Side-chain replacements in a minibinder against a Brevundimonas Crp/Fnr family transcriptional regulator

Target sequence: MIVEGTDLHEAIRAALGCSPDVARAVAVHANARHYTAQAQILRADDRAEAAWLVMVGRAQALAYTVDGQMVLIHEYRVGDLFGAVGPAEVWPVEAAVIAAEPTSAACVPAADFVLLVDRHGSLGLLLVGSLLRQLRATSMRMINRTTLSAPGRVYAELLRLARLGDGKTIRPAPVHAALAVTVQSTRETVSRAVNALERRGIVRRENDTLLIVAAQRLEEMVI

Starting binder sequence: SFFDLFFLFLFVFDDLNFILRFFDYIERRLSGKLSKKEQRAFELFKEDFKELFKNFFSDSFFDD

Modelled complex:
Amino acid sequence: MIVEGTDLHEAIRAALGCSPDVARAVAVHANARHYTAQAQILRADDRAEAAWLVMVGRAQALAYTVDGQMVLIHEYRVGDLFGAVGPAEVWPVEAAVIAAEPTSAACVPAADFVLLVDRHGSLGLLLVGSLLRQLRATSMRMINRTTLSAPGRVYAELLRLARLGDGKTIRPAPVHAALAVTVQSTRETVSRAVNALERRGIVRRENDTLLIVAAQRLEEMVI
Amino acid sequence: SFFDLFFLFLFVFDDLNFILRFFDYIERRLSGKLSKKEQRAFELFKEDFKELFKNFFSDSFFDD
Repeated sequence: MIVEGTDLHEAIRAALGCSPDVARAVAVHANARHYTAQAQILRADDRAEAAWLVMVGRAQALAYTVDGQMVLIHEYRVGDLFGAVGPAEVWPVEAAVIAAEPTSAACVPAADFVLLVDRHGSLGLLLVGSLLRQLRATSMRMINRTTLSAPGRVYAELLRLARLGDGKTIRPAPVHAALAVTVQSTRETVSRAVNALERRGIVRRENDTLLIVAAQRLEEMVI
Repeated sequence: SFFDLFFLFLFVFDDLNFILRFFDYIERRLSGKLSKKEQRAFELFKEDFKELFKNFFSDSFFDD
């Protein structure tokens, strides 16, 4: 997923939803970076020296427990910022960041990003919006982890993904391993849950999409 | 497992603290640099944060 043929400032403007002037100011200091799926953007043991703005694709902040379990901390979608994004001396994440799918990001050196926020208050506000969206998503995953069974979390996540579109269609169909990371379960548990939904006629796989045939029934199964 | 919940709690608390410190930064350094529209947007973000904080904690631990 390459941002070729698109001016960097226009990609930044579209991603942030900012004014053209702010987008151009950011673009002066930014370099486009392209990552294949599963590429590591930030290592857990590295201090971030740049801010990343996701322009295309998706990235994930992942922490690893002492027994090697992977935990999804944050997901960064188009318009989200991560890395060295604040004037505070403490960075919000000591986790690795990987590209969850092919991803393009604007990469701005930390010192330049601080100056841009100081000069353009609207950029600071856009950062707050990104941080709040990230916090809301992580909080919901934690609530679901404490209140729902593992299959229930799978069902809730399928419904959430469908709501990003028409409420019925998940495009592309989720990879079971990726879904397992999101719902904090195993690939095997996810596969069993999804296969059971298919057998019961609640979902149907159509090439590269997953269709929720009986959304209300699926909602009743979120337990 | 327990470890995944523990990690999520730690990062949620880190996020809350970082956002509060960033609100202070905007208040102290950027308020004179924000347009009236931007100042209103900032106030709305503060309200959104309060609701998220209340919703996250009120049903579990920190009902004020």

The site on the regulator ran along a helical face bearing Leu125, Val128, Leu131, Leu132, Leu135 and Met142, with Asp118 at one end and Arg145 at the other. Target strands carrying Thr65, Val71, Ile73 and His74, and a loop around Pro87, lay alongside. The 64-residue binder met this surface with two helices and their connecting loop.

All structures and effects came from computation, and none was measured by experiment. Each variant was built on and compared with the baseline, the best design up to that point.

F11M replaced a phenylalanine in the binder's first helix that lay against target Ala63, Ile73 and Val93. Predicted binding was reduced, and the starting design remained the baseline. The variant could not be placed reliably on the target, so no contacts explained the loss. A long, flexible side chain may have been a poor match for this spot.

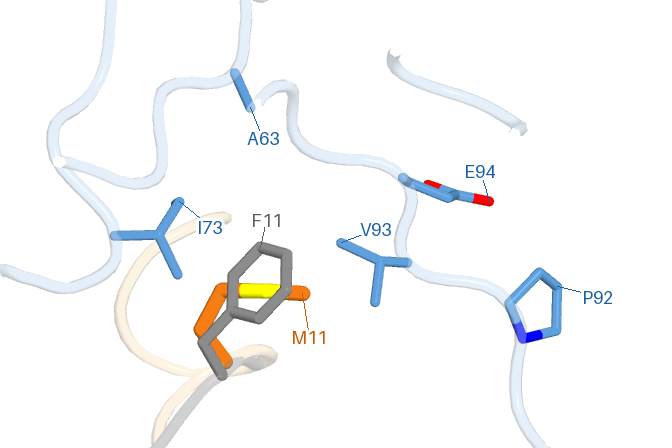
F11M is shown near target Ala63, Ile73 and Val93, with the old side chain gray, the new one orange and target residues blue. Throughout, dashed lines are the polar contacts of just the one model drawn; only those that persist from model to model count as bonds in the text.

F18T changed a first-helix ring that touched target Gly86, Pro92 and Leu131. The result was a large predicted loss, and Phe18 stayed. No dependable binding arrangement emerged. Threonine was probably too short and polar to bridge the target's loop and helix, and its branched side chain is also less suited to a helix.

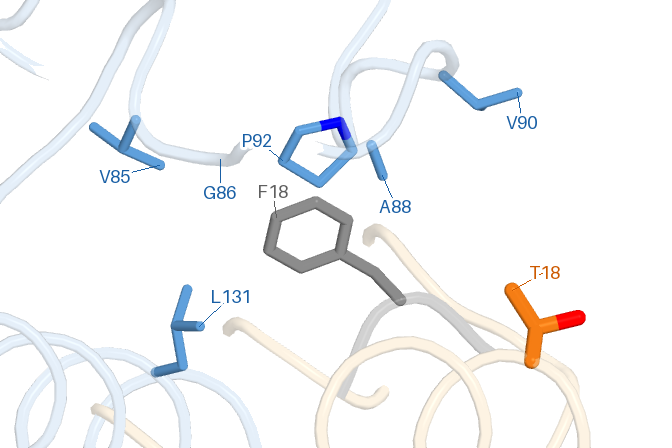
F18T is overlaid on the earlier design's pose, near target Gly86, Pro92 and Leu131.

L8A/E38L altered both binder helices. Leu8 had rested on target Val71 and Met142, and Glu38 on target Ser122 and Leu125. This variant was a much poorer predicted binder and was dropped. Its position on the target was uncertain. Alanine may have left a gap between the target's strand and helix, but neither replacement was tried alone.

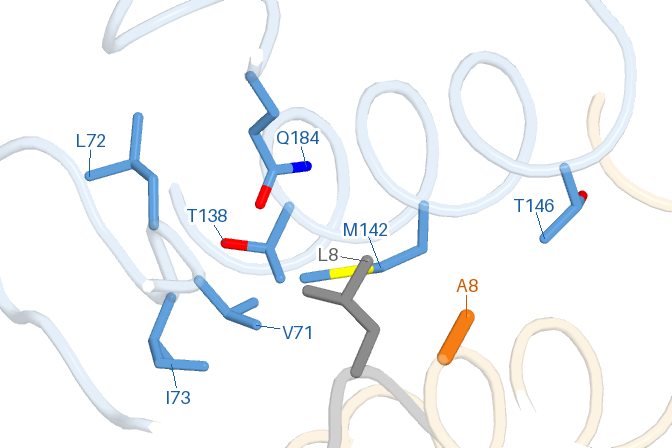
L8A is shown with target Val71, Ile73 and Met142.

D48P replaced a second-helix aspartate that only grazed target Arg136. It was predicted to be severely damaging and was not kept. The model gave no trustworthy complex. With so little direct contact to lose, the likely cause lay in the backbone: proline lacks the amide hydrogen that a helix needs and could have distorted the neighboring hydrophobic face.

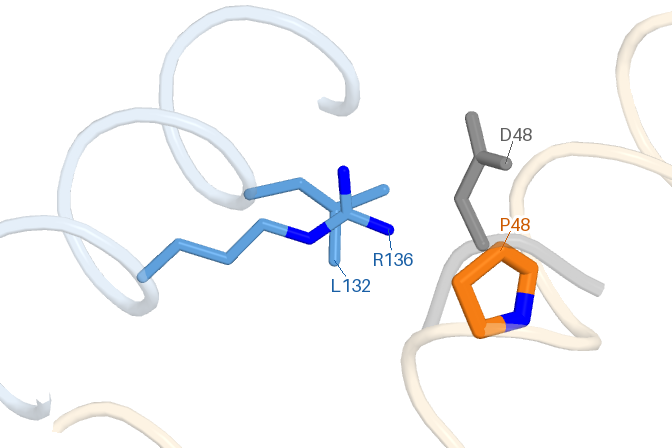
D48P is shown beside target Leu132 and Arg136.

F9M/F18W exchanged two rings in the binder's first helix, Phe9 against target Met142 and Phe18 against target Gly86, Pro92 and Leu131. The pair was predicted to weaken binding, so the baseline stood. No reliable contacts could be read. Tryptophan may have been too bulky beside the target loop, or methionine may have covered Met142 less well.

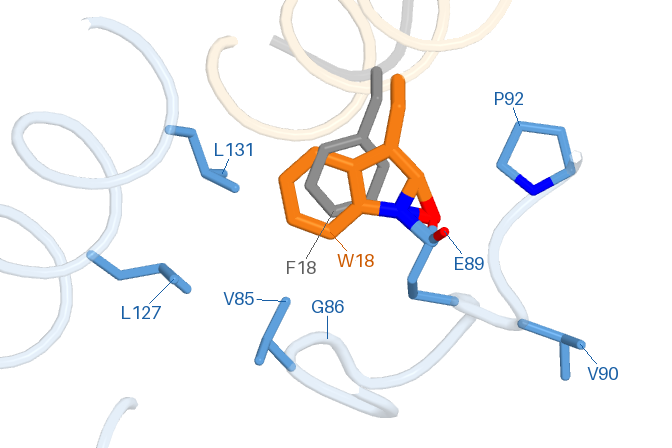
F18W is shown among target Gly86, Pro92, Leu127 and Leu131.

R29K/F49E replaced binder Arg29, which formed a salt bridge from the first helix to target Asp118, and Phe49, which reached from the second helix to target Leu132 and Leu135. Predicted binding was greatly reduced, and both replacements were discarded. The variant had no well-defined placement. Lysine preserved the positive charge, so the likelier cause was a charged glutamate facing two leucines, although the effects were not separated.

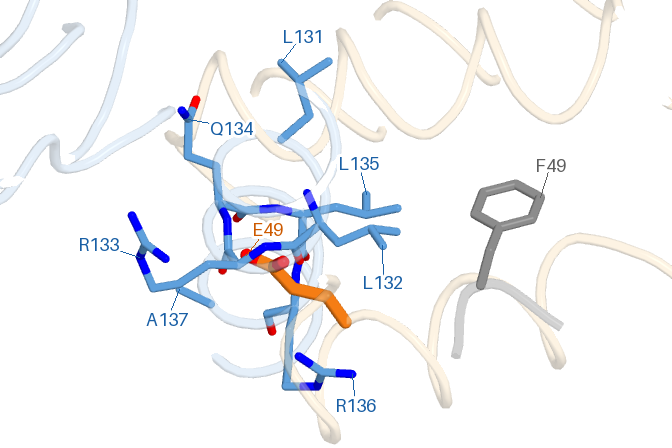
F49E is overlaid on the earlier design's pose, near target Leu132, Leu135 and Arg136.

D15L/L34F changed binder Asp15, a first-helix residue hydrogen-bonded to target His74, and Leu34, a loop residue touching target Gly121. This variant was a far better predicted binder and became the baseline. Leu15 lay against target Gln134 and Leu135, while Phe34 kept Gly121 and also reached Leu125. Elsewhere, binder Phe7 gained target Val71, Leu8 gained Ile73, and Phe11 lost Ala63. Leucine probably avoided the cost of burying a charge, and the ring seemed to extend coverage of the target's hydrophobic face. The gain belonged to the pair.

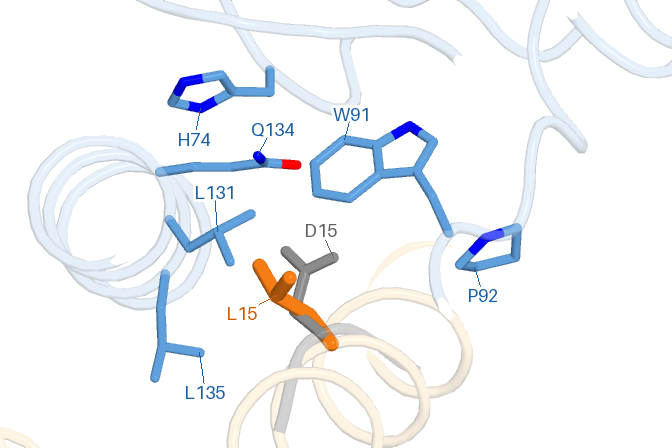
D15L is shown with target His74, Gln134 and Leu135.

L15Y/F56Y put tyrosines in place of binder Leu15, on target Gln134 and Leu135, and second-helix Phe56, on target Met142. A large predicted loss followed, and neither was retained. Tyr15 added contacts with target His74 and Leu131 and a hydrogen bond to Gln134, but Tyr56 left Met142 and merely brushed Ser139. Uncovering Met142 or partly burying a hydroxyl may have outweighed the added contacts.

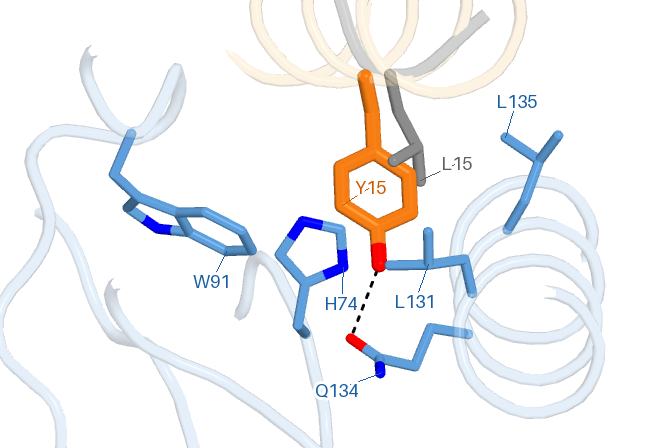
L15Y is shown among target His74, Leu131, Gln134 and Leu135.

L52Y replaced a second-helix leucine lying on target Leu135 and Arg136. The variant was a poorer predicted binder, and Leu52 stayed. Tyrosine kept both partners and hydrogen-bonded to target Ser139, which binder Phe56 now touched as well. These contacts did not explain the loss, though the new bond may not have repaid the cost of removing water from the hydroxyl.

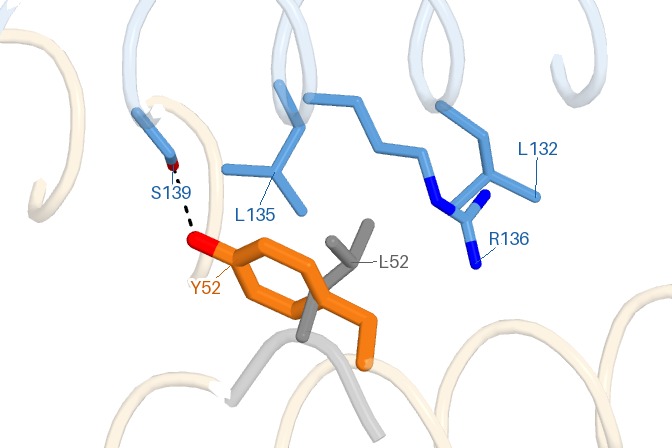
L52Y is shown beside target Leu135, Arg136 and Ser139.

F7Y/F45E changed binder Phe7, in the first helix against target Thr65 and Val71, and Phe45, in the second helix across target Leu125, Val128, Gly129 and Leu132. Together they were predicted to weaken binding sharply and were set aside. No credible complex was obtained. A carboxylate on that broad nonpolar patch seemed the larger disturbance, but a contribution from Tyr7 could not be excluded.

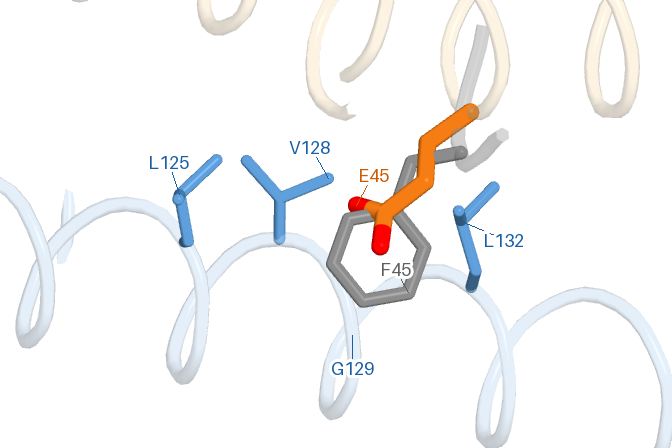
F45E is shown with target Leu125, Val128, Gly129 and Leu132.

S1Y/D48S involved two peripheral binder residues: N-terminal Ser1 skimmed target Arg145, and Asp48 skimmed target Leu132 and Arg136. Predicted binding was much reduced, leaving the baseline as it was. Tyr1 still hardly met Arg145, and Ser48 hydrogen-bonded to Arg136. Binder Phe18 gained target Gly86, while Leu30 lost target Val117. Such small shifts did not account for the size of the loss. Removing a negative charge near Arg136 was one possible contributor.

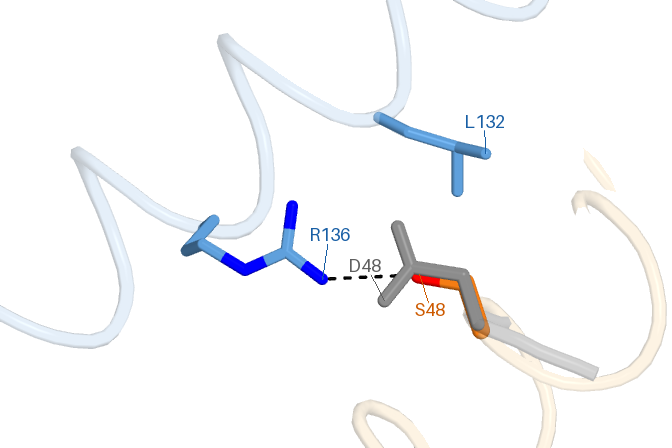
D48S is shown next to target Leu132 and Arg136.

F11A shortened binder Phe11, which in this baseline rested on target Ile73. The replacement was predicted to be advantageous and joined D15L/L34F in the baseline. Ala11 made only glancing contact with target Ile73, His74 and Val93. Binder Phe18 gained target Gly86, Phe7 lost Val71, and Lys33 lost its hydrogen bond to the backbone of target Asp118. The contacts offered no clear explanation. A small, helix-favoring residue may have let the first helix settle against the strands in a way that neither phenylalanine nor methionine allowed, although methionine was tried on an earlier baseline.

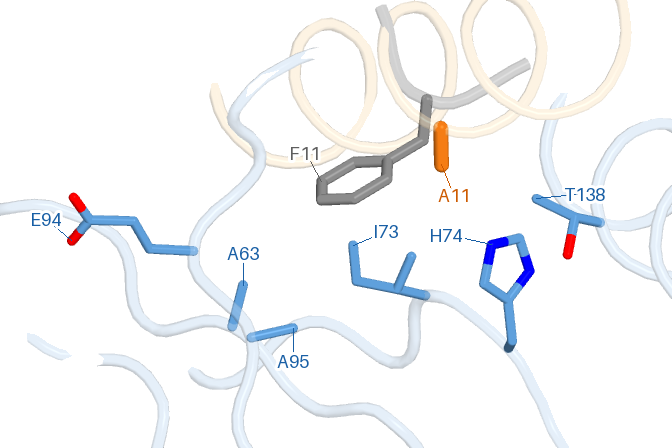
F11A is shown near target Ala63, Ile73 and His74.

F23Y/F34M replaced binder Phe23, in the first helix against target Val128, and loop residue Phe34, against target Gly121 and Leu125. This was a much poorer predicted binder and was not carried forward. Its binding mode was unresolved. A hydroxyl beside Val128, the loss of the ring over Leu125, or both could have been responsible.

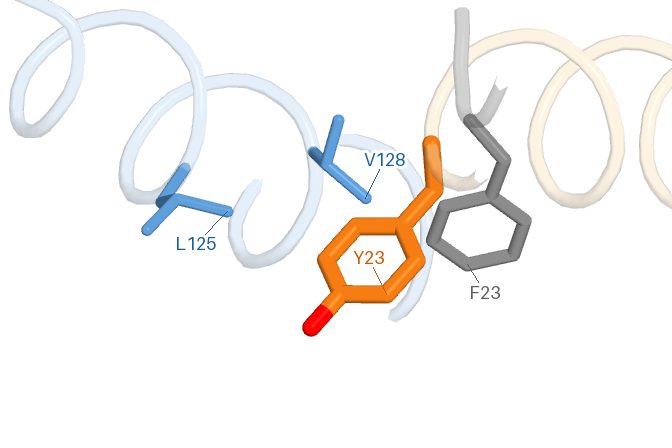
F23Y is shown with target Leu125 and Val128.

D14E/F34Y lengthened binder Asp14, a first-helix residue in faint contact with target Val90 and Pro92, and added a hydroxyl to Phe34, on target Gly121 and Leu125. The pair was predicted to be highly damaging, and the baseline was retained. No reliable placement was found. Position 34 may have preferred a wholly nonpolar ring, but both departures from phenylalanine came with a second replacement.

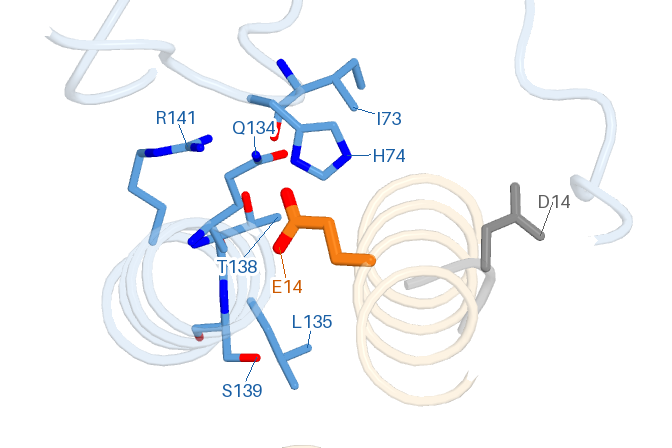
D14E is overlaid on the earlier design's pose, with target His74, Gln134, Thr138 and Arg141.

L30W/F56V enlarged binder Leu30, which touched target Asp118 and Gly121 from the end of the first helix, and shrank Phe56, which lay on target Met142. Predicted binding was improved, and both replacements were kept. Trp30 spread over target Arg119, His120 and Gly121, and Val56 still met Met142. Binder Val12 gained target Ser139, and Arg29 added a hydrogen bond to the backbone of target Asp118. The broad indole probably covered this turn more fully while valine sufficed at Met142, but their separate contributions were unknown.

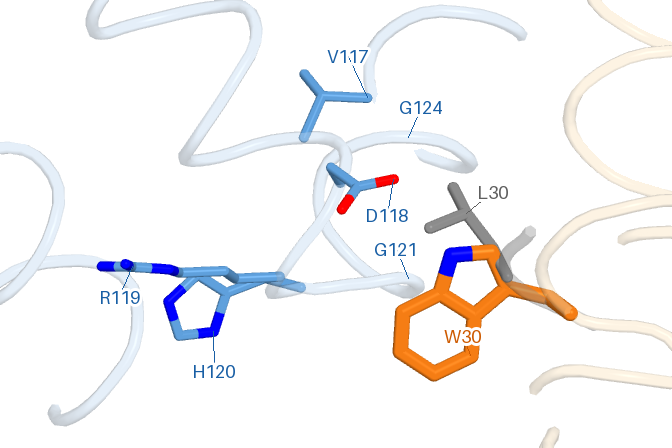
L30W is shown beside target Asp118, Arg119, His120 and Gly121.

The best design overall carried F11A/D15L/L30W/L34F/F56V. It was a far better predicted binder than the start, and its interface was modelled with confidence.

Final binder sequence: SFFDLFFLFLAVFDLLNFILRFFDYIERRWSGKFSKKEQRAFELFKEDFKELFKNVFSDSFFDD

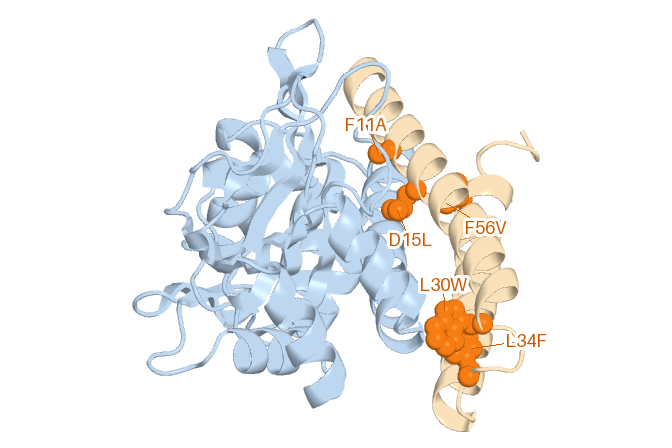
The whole final complex is shown with the target pale blue, the binder pale orange and the side chains that differ from the start as orange spheres.

The predictions favored a continuous nonpolar binder face along the target surface from Leu125 to Met142. In the first helix this meant leucines at positions 8 and 15 and phenylalanine at 18. In the second it meant Phe45, Phe49 and Leu52 over the target's leucines. Binder Ile19 and Phe22 also lined this face, and salt bridges closed its ends, from binder Asp4 to target Arg145 and from binder Arg29 to target Asp118. The importance of these last residues was not tested in isolation.

The preferred size depended on position. The predictions favored a small residue at binder position 11, facing the target strands. Paired replacements pointed to tryptophan at 30 and phenylalanine at 34 around target Gly121, and suggested that a compact hydrophobic residue was enough at 56.

The predictions disfavored proline within the second helix, threonine at 18, methionine at 11 and tyrosine at 52. On the weaker evidence of pairs, they also argued against shortening Leu8, placing acidic residues at 15, 45 or 49, and adding hydroxyls to the interface rings. They gave no support to trading a well-fitted nonpolar side chain for an extra hydrogen bond.